Scientist: The starting design is a 94-residue minibinder against a CARD domain-containing protein from cichlid fishes.

The target sequence, which may be a single domain of that protein, is: MLMAVRSQFMDIVSEPVLRRLLDKLLERRVIIDEEMDLGGADGRVNNARRVIDVVRRKGSQACSALIAALCEVDLFLSQELQLM

The starting binder is: SKRREVRKYLRMGRKVAKAALKEAIKRGKDPKKTKKAIKKNFKLFRSLLEDNVDDLTYKEIKAYFKLFVRFLAIQYIGSRELGDRYFREALAAN

In silico complex, binder last:
């Protein structure tokens, strides 16, 4: 599922939404700090890529958690990606 | 300024929300429930723009307006094409 929307997610997600999404994933222990060492110098798109790729590689439960978190943070993007 | 841009898109969003409500009611949706739901969606749209105005680019502000308009049209009317028309017409009026 997330592979199919990877390009759209990277293209559309804004930095504030990505930041809130990352905070929720860390809070819920879907990812850990070592996986998400995102610097301010890394662009929005590169950070979005890292988030979605790390989550994809952790399996289906992590993917579902990302989808749930995105629906909470940005309902409109979630519908555009057909995730809700 | 970006704050002025956000105010512009919020005004446009309110107009589209009224048009979407009218169309949804015409198609048989419950007026009270639909109005309440659309009002909640608009509040979220407003908060996404206002709370993040300093961190959003002009392009991102416009993109969020497009997503909001599409959301209303799909969710309450079932027509992505109508959403794209609402978006084009709102931009043309401004």
């Amino acid at each position: 599922m997330l592979m199919a929307v990877r390009s759209q997610f990277m293209d559309i997600v804004s930095e504030p939404v990505l930041r809130r999404l990352l905070d929720k994933l860390l809070e819920r222990r879907v990812i850990i700090d070592e996986e998400m060492d995102l610097g301010g110098a890394d662009g929005r798109v590169n950070n979005a890529r890292r988030v979605i790729d790390v989550v994809r590689r952790k399996g289906s439960q992590a993917c579902s958690a990302l989808i749930a978190a995105l629906c909470e943070v940005d309902l409109f993007l979630s519908q555009e990606l057909q995730l809700m | 300024s970006k704050r002025r841009e956000v105010r512009k898109y919020l005004r446009m969003g309110r107009k589209v929300a009224k048009a979407a409500l009218k169309e949804a009611i015409k198609r048989g949706k419950d007026p009270k429930k639909t109005k309440k739901a659309i009002k909640k969606n608009f509040k979220l749209f407003r908060s996404l723009l206002e709370d993040n105005v300093d961190d959003l680019t002009y392009k991102e502000i416009k993109a969020y307006f497009k997503l909001f308009v599409r959301f209303l049209a799909i969710q309450y009317i079932g027509s992505r094409e109508l959403g794209d028309r609402y978006f084009r017409e709102a931009l043309a009026a401004n």

How does it sit on the target?

Colleague: Mostly through its second and third helices. The binder's Leu44, Phe45, Leu48, Phe68 and Phe71 gather around target Phe76, while its Asn52, Asp55 and Leu56 cover target Pro16. Salt bridges join binder Asp55 to target Arg19, binder Glu60 to target Arg44, and binder Arg70 and Arg80 to target Glu80. These structures and all effects on binding are computed predictions, not measurements.

Scientist: In the binder's third helix, Glu60 rests against target Ser14 besides pairing with target Arg44. What does glutamate 60 to aspartate do?

Colleague: Predicted affinity increases, and this variant becomes the current lead. Aspartate keeps the negative charge on a shorter side chain, but it loses the salt bridge and only grazes Ser14. The contacts don't explain the gain.

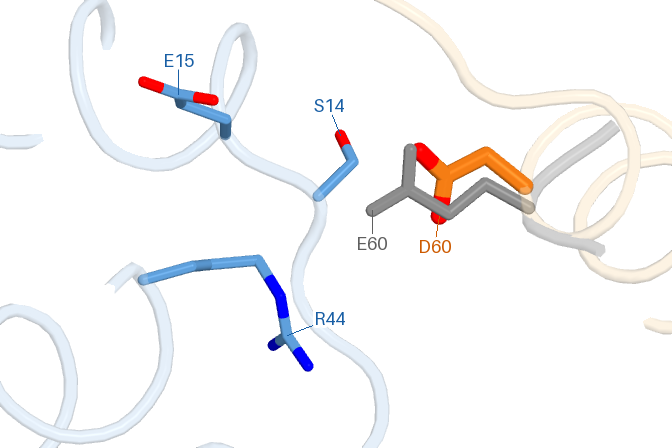
Binder glutamate 60 to aspartate near target Ser14, Glu15 and Arg44, with the old side chain gray, the new one orange and target residues blue. Throughout, dashed lines are the polar contacts of just the one model drawn; the text follows the consensus of the predictions, so the two can differ.

Scientist: Further along that helix, Arg70 forms a salt bridge with target Glu80. What about arginine 70 to alanine?

Colleague: That is predicted to be severely damaging, so arginine stays. The variant has no reliable placement on the target from which to read contacts. Alanine has neither the charge nor the reach to pair with Glu80, which may account for the loss.

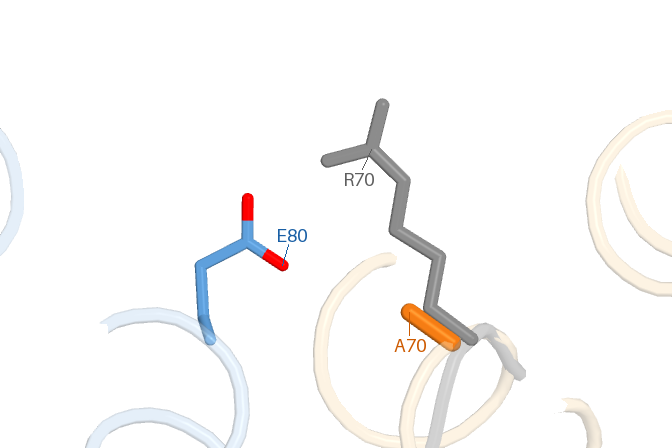
Binder arginine 70 to alanine beside target Glu80, with the variant overlaid on the earlier design's pose.

Scientist: Its neighbour Phe71 lies against target Leu75, Phe76, Gln79 and Met84. How does phenylalanine 71 to tryptophan fare?

Colleague: Predicted affinity decreases sharply, and the mutation is dropped. The bound arrangement becomes uncertain. Tryptophan is still aromatic, but its double ring may be the wrong shape for the space among those residues.

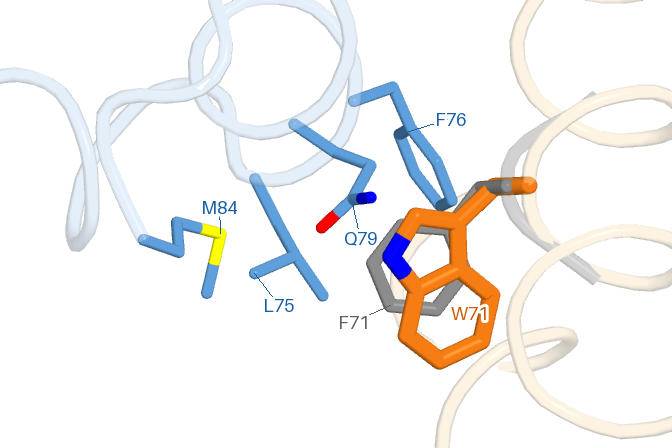
Binder phenylalanine 71 to tryptophan among target Leu75, Phe76, Gln79 and Met84.

Scientist: A helical turn later, binder Ile74 touches target Gln79. What happens with isoleucine 74 to leucine?

Colleague: It is predicted to be damaging, and the current lead keeps isoleucine. Leucine still touches Gln79, and binder Gln75 even gains a hydrogen bond to that residue. Moving the side chain's branch point might worsen the fit, but the contacts show no clear cause.

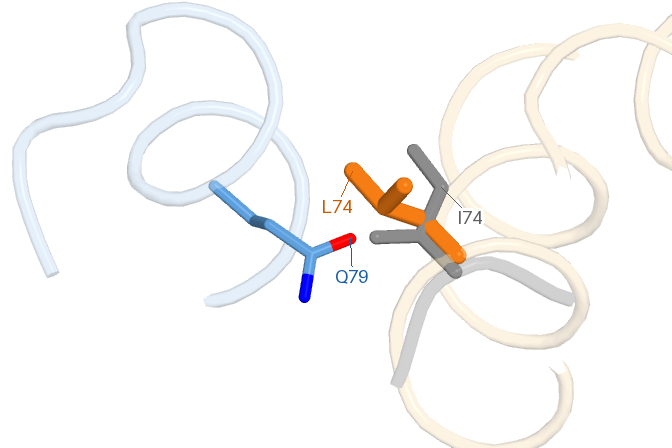
Binder isoleucine 74 to leucine next to target Gln79.

Scientist: In the binder's second helix, Phe45 leans on target Phe76. What is the effect of phenylalanine 45 to tryptophan?

Colleague: Predicted affinity is about the same, so it isn't carried forward. Tryptophan keeps the contact with Phe76, while binder Tyr64 stops packing against target Ser14. There seems to be room for a larger ring here, with no net benefit.

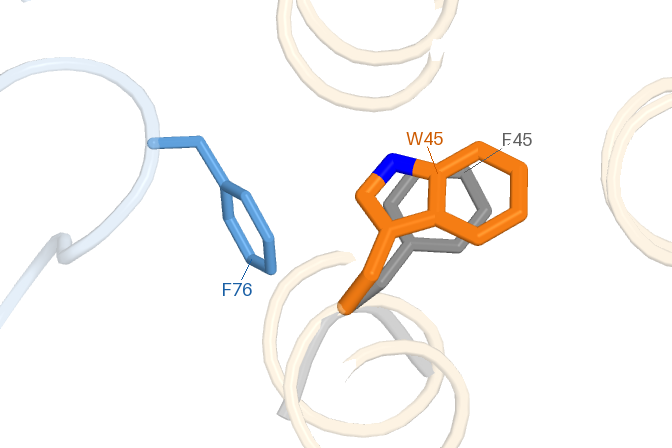
Binder phenylalanine 45 to tryptophan next to target Phe76.

Scientist: Back at binder Phe71, with its ring among target Leu75, Phe76, Gln79 and Met84, what about phenylalanine 71 to isoleucine?

Colleague: This is predicted to be highly damaging, and phenylalanine remains. No dependable complex emerges. Isoleucine is hydrophobic but smaller and branched, so it probably cannot reproduce the broad face of the ring.

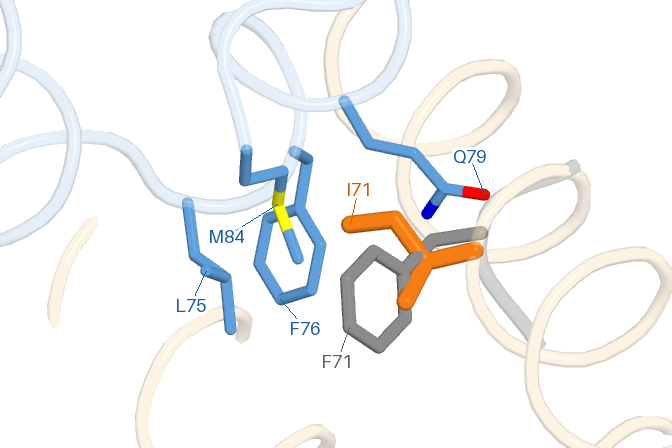
Binder phenylalanine 71 to isoleucine, overlaid on the earlier design's pose, with target Leu75, Phe76, Gln79 and Met84.

Scientist: Phe87, in the binder's fourth helix, makes no consistent contact with the target. How does phenylalanine 87 to isoleucine compare?

Colleague: It is predicted to be tolerated, without displacing the current lead. Isoleucine doesn't engage the target either, which is presumably why the same substitution matters so much less here than at position 71.

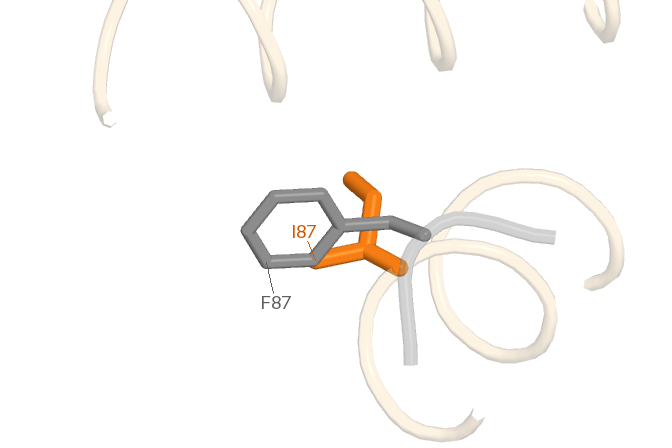
Binder phenylalanine 87 to isoleucine, with no target residue near enough to draw.

Scientist: Asp55, in the binder's second helix, touches target Pro16 and pairs with target Arg19. And aspartate 55 to glutamate?

Colleague: Predicted affinity hardly moves, and the current lead is unchanged. Glutamate preserves both the packing and the salt bridge. Arginine is long and flexible, so it can plausibly meet an acid of either length.

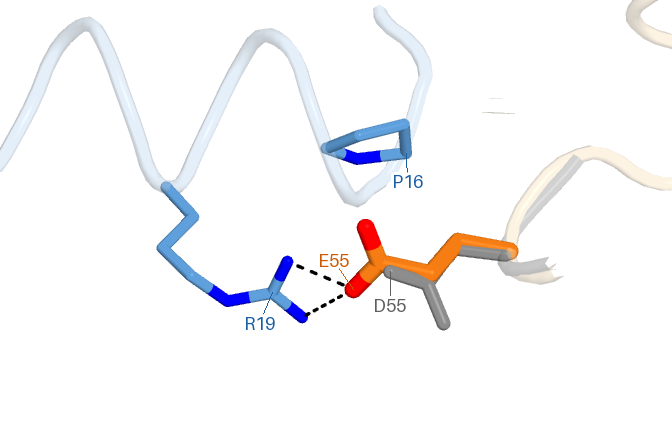
Binder aspartate 55 to glutamate with target Pro16 and Arg19.

Scientist: What does phenylalanine 71 to valine do, replacing the binder ring that meets target Leu75, Phe76, Gln79 and Met84?

Colleague: Predicted affinity decreases steeply, so Phe71 is retained. Again the binder cannot be placed with confidence. With a larger aromatic and two smaller aliphatic side chains all faring badly, the site appears to need phenylalanine's particular size and flatness.

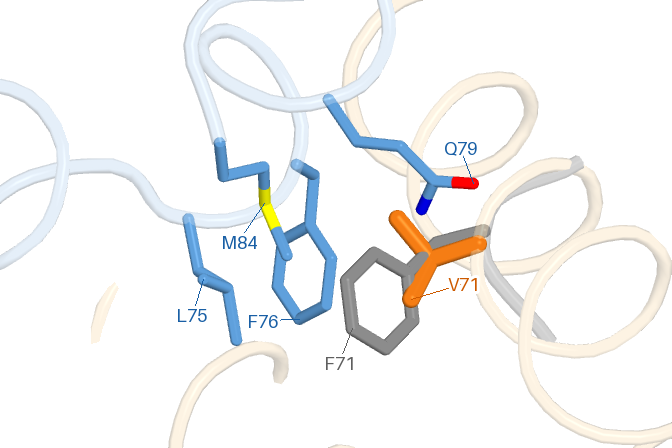
Binder phenylalanine 71 to valine, superimposed on the earlier design's pose, with target Leu75, Phe76, Gln79 and Met84.

Scientist: Consider two mutations together in the second helix, leucine 44 to histidine and aspartate 55 to glutamate. The leucine touches target Leu75 and Phe76, and the aspartate meets target Pro16 and Arg19. What follows?

Colleague: The pair is predicted to be advantageous, and both join Asp60 in the current lead. His44 keeps leucine's packing partners and adds hydrogen bonds to the backbone of target Val73 and Leu75. Glu55 keeps aspartate's contacts. Elsewhere, binder Leu48 now touches target Asp74, and binder Arg70 packs against target Glu80.

Since Glu55 alone makes little difference, His44 is the likelier source of the gain, though the two could cooperate. A histidine ring can lie against hydrophobic neighbours while its nitrogens bond to backbone groups, which leucine's side chain cannot do.

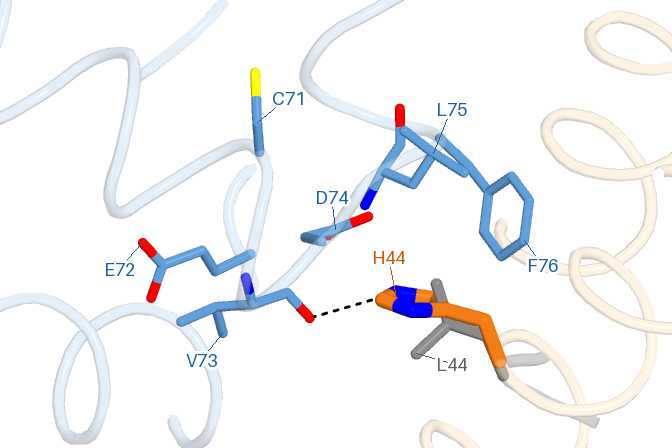
Binder leucine 44 to histidine beside the target stretch from Cys71 to Phe76.

Scientist: Binder Phe45 contacts target Phe76, and binder Arg70 both lies along and pairs with target Glu80. What about phenylalanine 45 to leucine with arginine 70 to tyrosine?

Colleague: Together they are predicted to be very damaging, and neither is kept. There is no trustworthy bound structure to inspect. Losing the charge at position 70 would fit the alanine result, but losing the ring at position 45 may also contribute, and this variant cannot separate them.

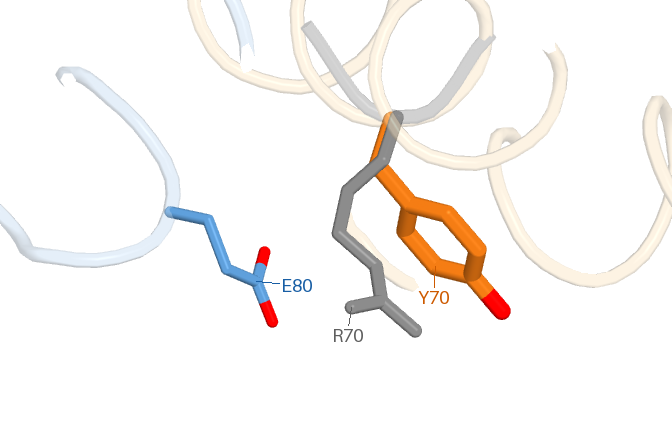
Binder arginine 70 to tyrosine near target Glu80, with the variant placed on the earlier design's pose.

Scientist: Tyr64, in the binder's third helix, packs against target Ser14 and Asp74 and hydrogen bonds to both. How does tyrosine 64 to histidine turn out?

Colleague: Predicted affinity increases, making this the current lead. His64 keeps the packing and hydrogen bond with Ser14 but lets go of Asp74. Meanwhile binder Asp60 settles against target Ser14, and binder Leu67 against target Leu77. The smaller ring may let this part of the helix sit more snugly.

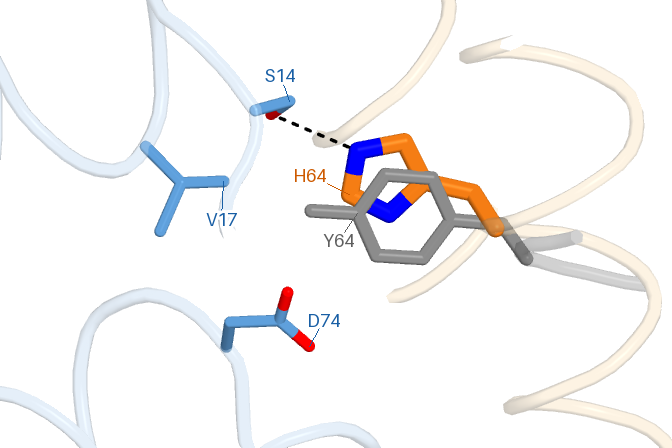
Binder tyrosine 64 to histidine with target Ser14, Val17 and Asp74.

Scientist: So His64 bonds to target Ser14, while Asn52 in the binder's second helix rests on target Pro16. What if asparagine 52 to glutamine comes with histidine 64 to threonine?

Colleague: The combination is predicted to be tolerated, about level with the current lead, and is not adopted. Gln52 stays on Pro16 and reaches a hydrogen bond with target Arg20. Thr64 has no lasting target contact, and binder His44 loses its bond to the backbone of target Val73. Gains and losses may cancel, though neither mutation is seen alone.

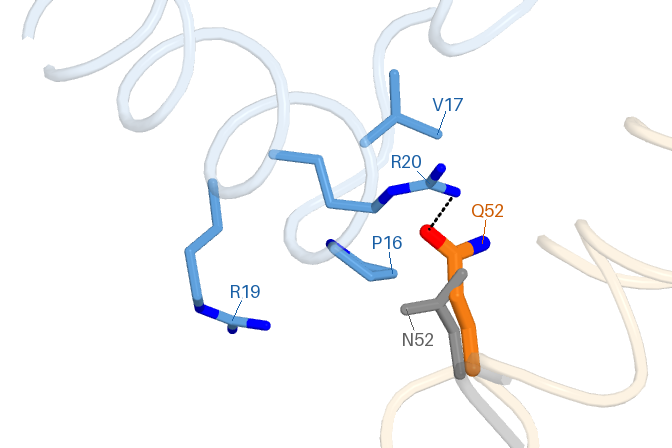
Binder asparagine 52 to glutamine with target Pro16, Val17, Arg19 and Arg20.

Scientist: Leu67, in the binder's third helix, lies against target Phe76, Leu77 and Glu80. What comes of leucine 67 to tyrosine?

Colleague: Predicted affinity is essentially unchanged, so leucine stays. Tyrosine touches the same residues. Binder His44 gains packing and His64 a hydrogen bond with target Asp74, while binder Arg70 loses its packing against target Glu80. The interface seems to absorb the larger side chain by trading contacts.

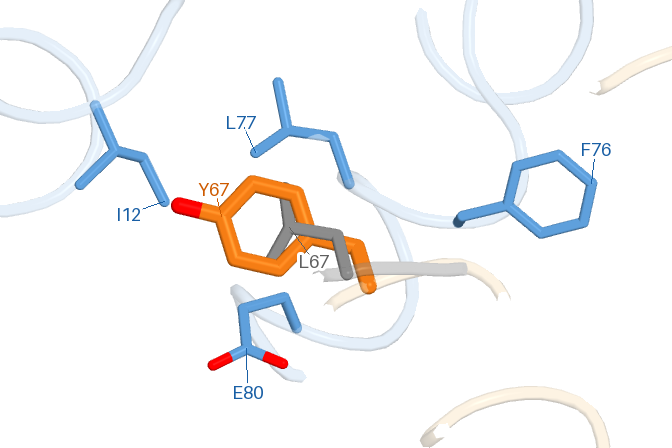
Binder leucine 67 to tyrosine among target Ile12, Phe76, Leu77 and Glu80.

Scientist: Returning to binder Asn52, which sits on target Pro16, what about asparagine 52 to histidine?

Colleague: It is predicted to be tolerated, with no real gain, and asparagine is retained. Histidine touches both Pro16 and target Arg20. As in the glutamine variant, reaching Arg20 brings no evident advantage, perhaps because contact with a flexible side chain adds little.

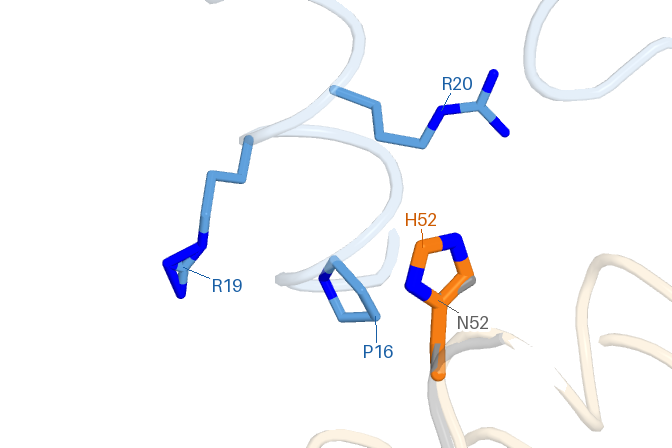
Binder asparagine 52 to histidine near target Pro16, Arg19 and Arg20.

Scientist: Ala63, in the binder's third helix, has no regular contact with the target. What does alanine 63 to threonine do?

Colleague: Predicted affinity stays about where it is, and so does the current lead. Threonine just brushes target Ile12, probably too lightly to matter.

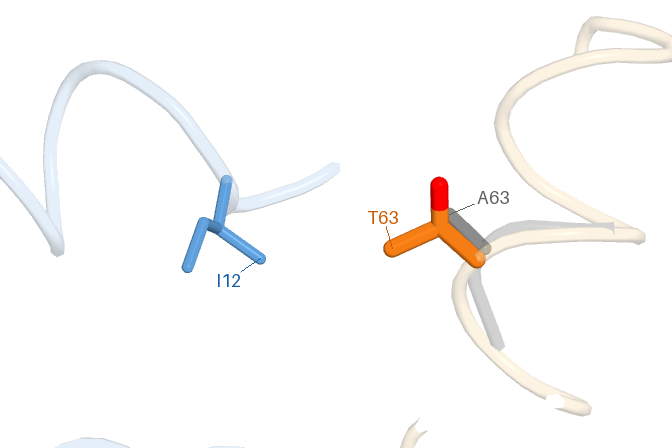
Binder alanine 63 to threonine near target Ile12.

Scientist: Which design ranks highest overall?

Colleague: The one combining leucine 44 to histidine, aspartate 55 to glutamate, glutamate 60 to aspartate and tyrosine 64 to histidine. Its predicted affinity is far above the starting design's, and its interface is modelled with confidence.

Its sequence is: SKRREVRKYLRMGRKVAKAALKEAIKRGKDPKKTKKAIKKNFKHFRSLLEDNVDELTYKDIKAHFKLFVRFLAIQYIGSRELGDRYFREALAAN

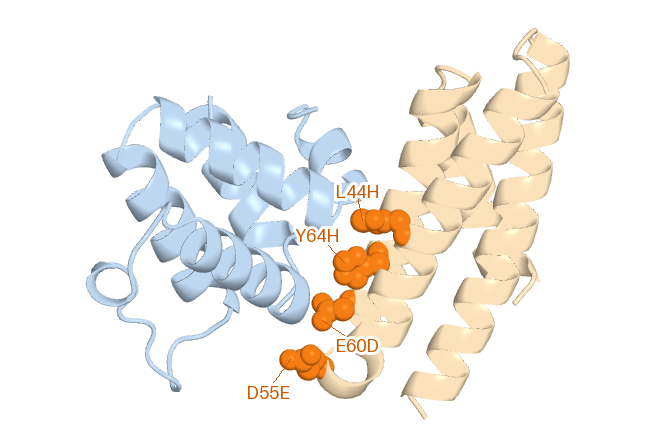
The whole final complex, with the target pale blue, the binder pale orange and side chains that differ from the start as orange spheres.

Scientist: What does this target want from a binder, then?

Colleague: The predictions favor a hydrophobic cradle for target Phe76, built from binder Phe45, Leu48, Leu67, Phe68 and Phe71, with His44 alongside to bond with the target backbone. They favor phenylalanine specifically at binder position 71, arginine at 70 to pair with target Glu80, and isoleucine over leucine at 74. Near target Ser14, the more compact Asp60 and His64 are preferred to glutamate and tyrosine, while either acid at binder position 55 serves target Arg19.

Larger side chains at binder positions 45, 52, 63 and 67 can be accommodated but bring no predicted benefit. The changes to avoid most are those that resize Phe71 or remove the positive charge of Arg70.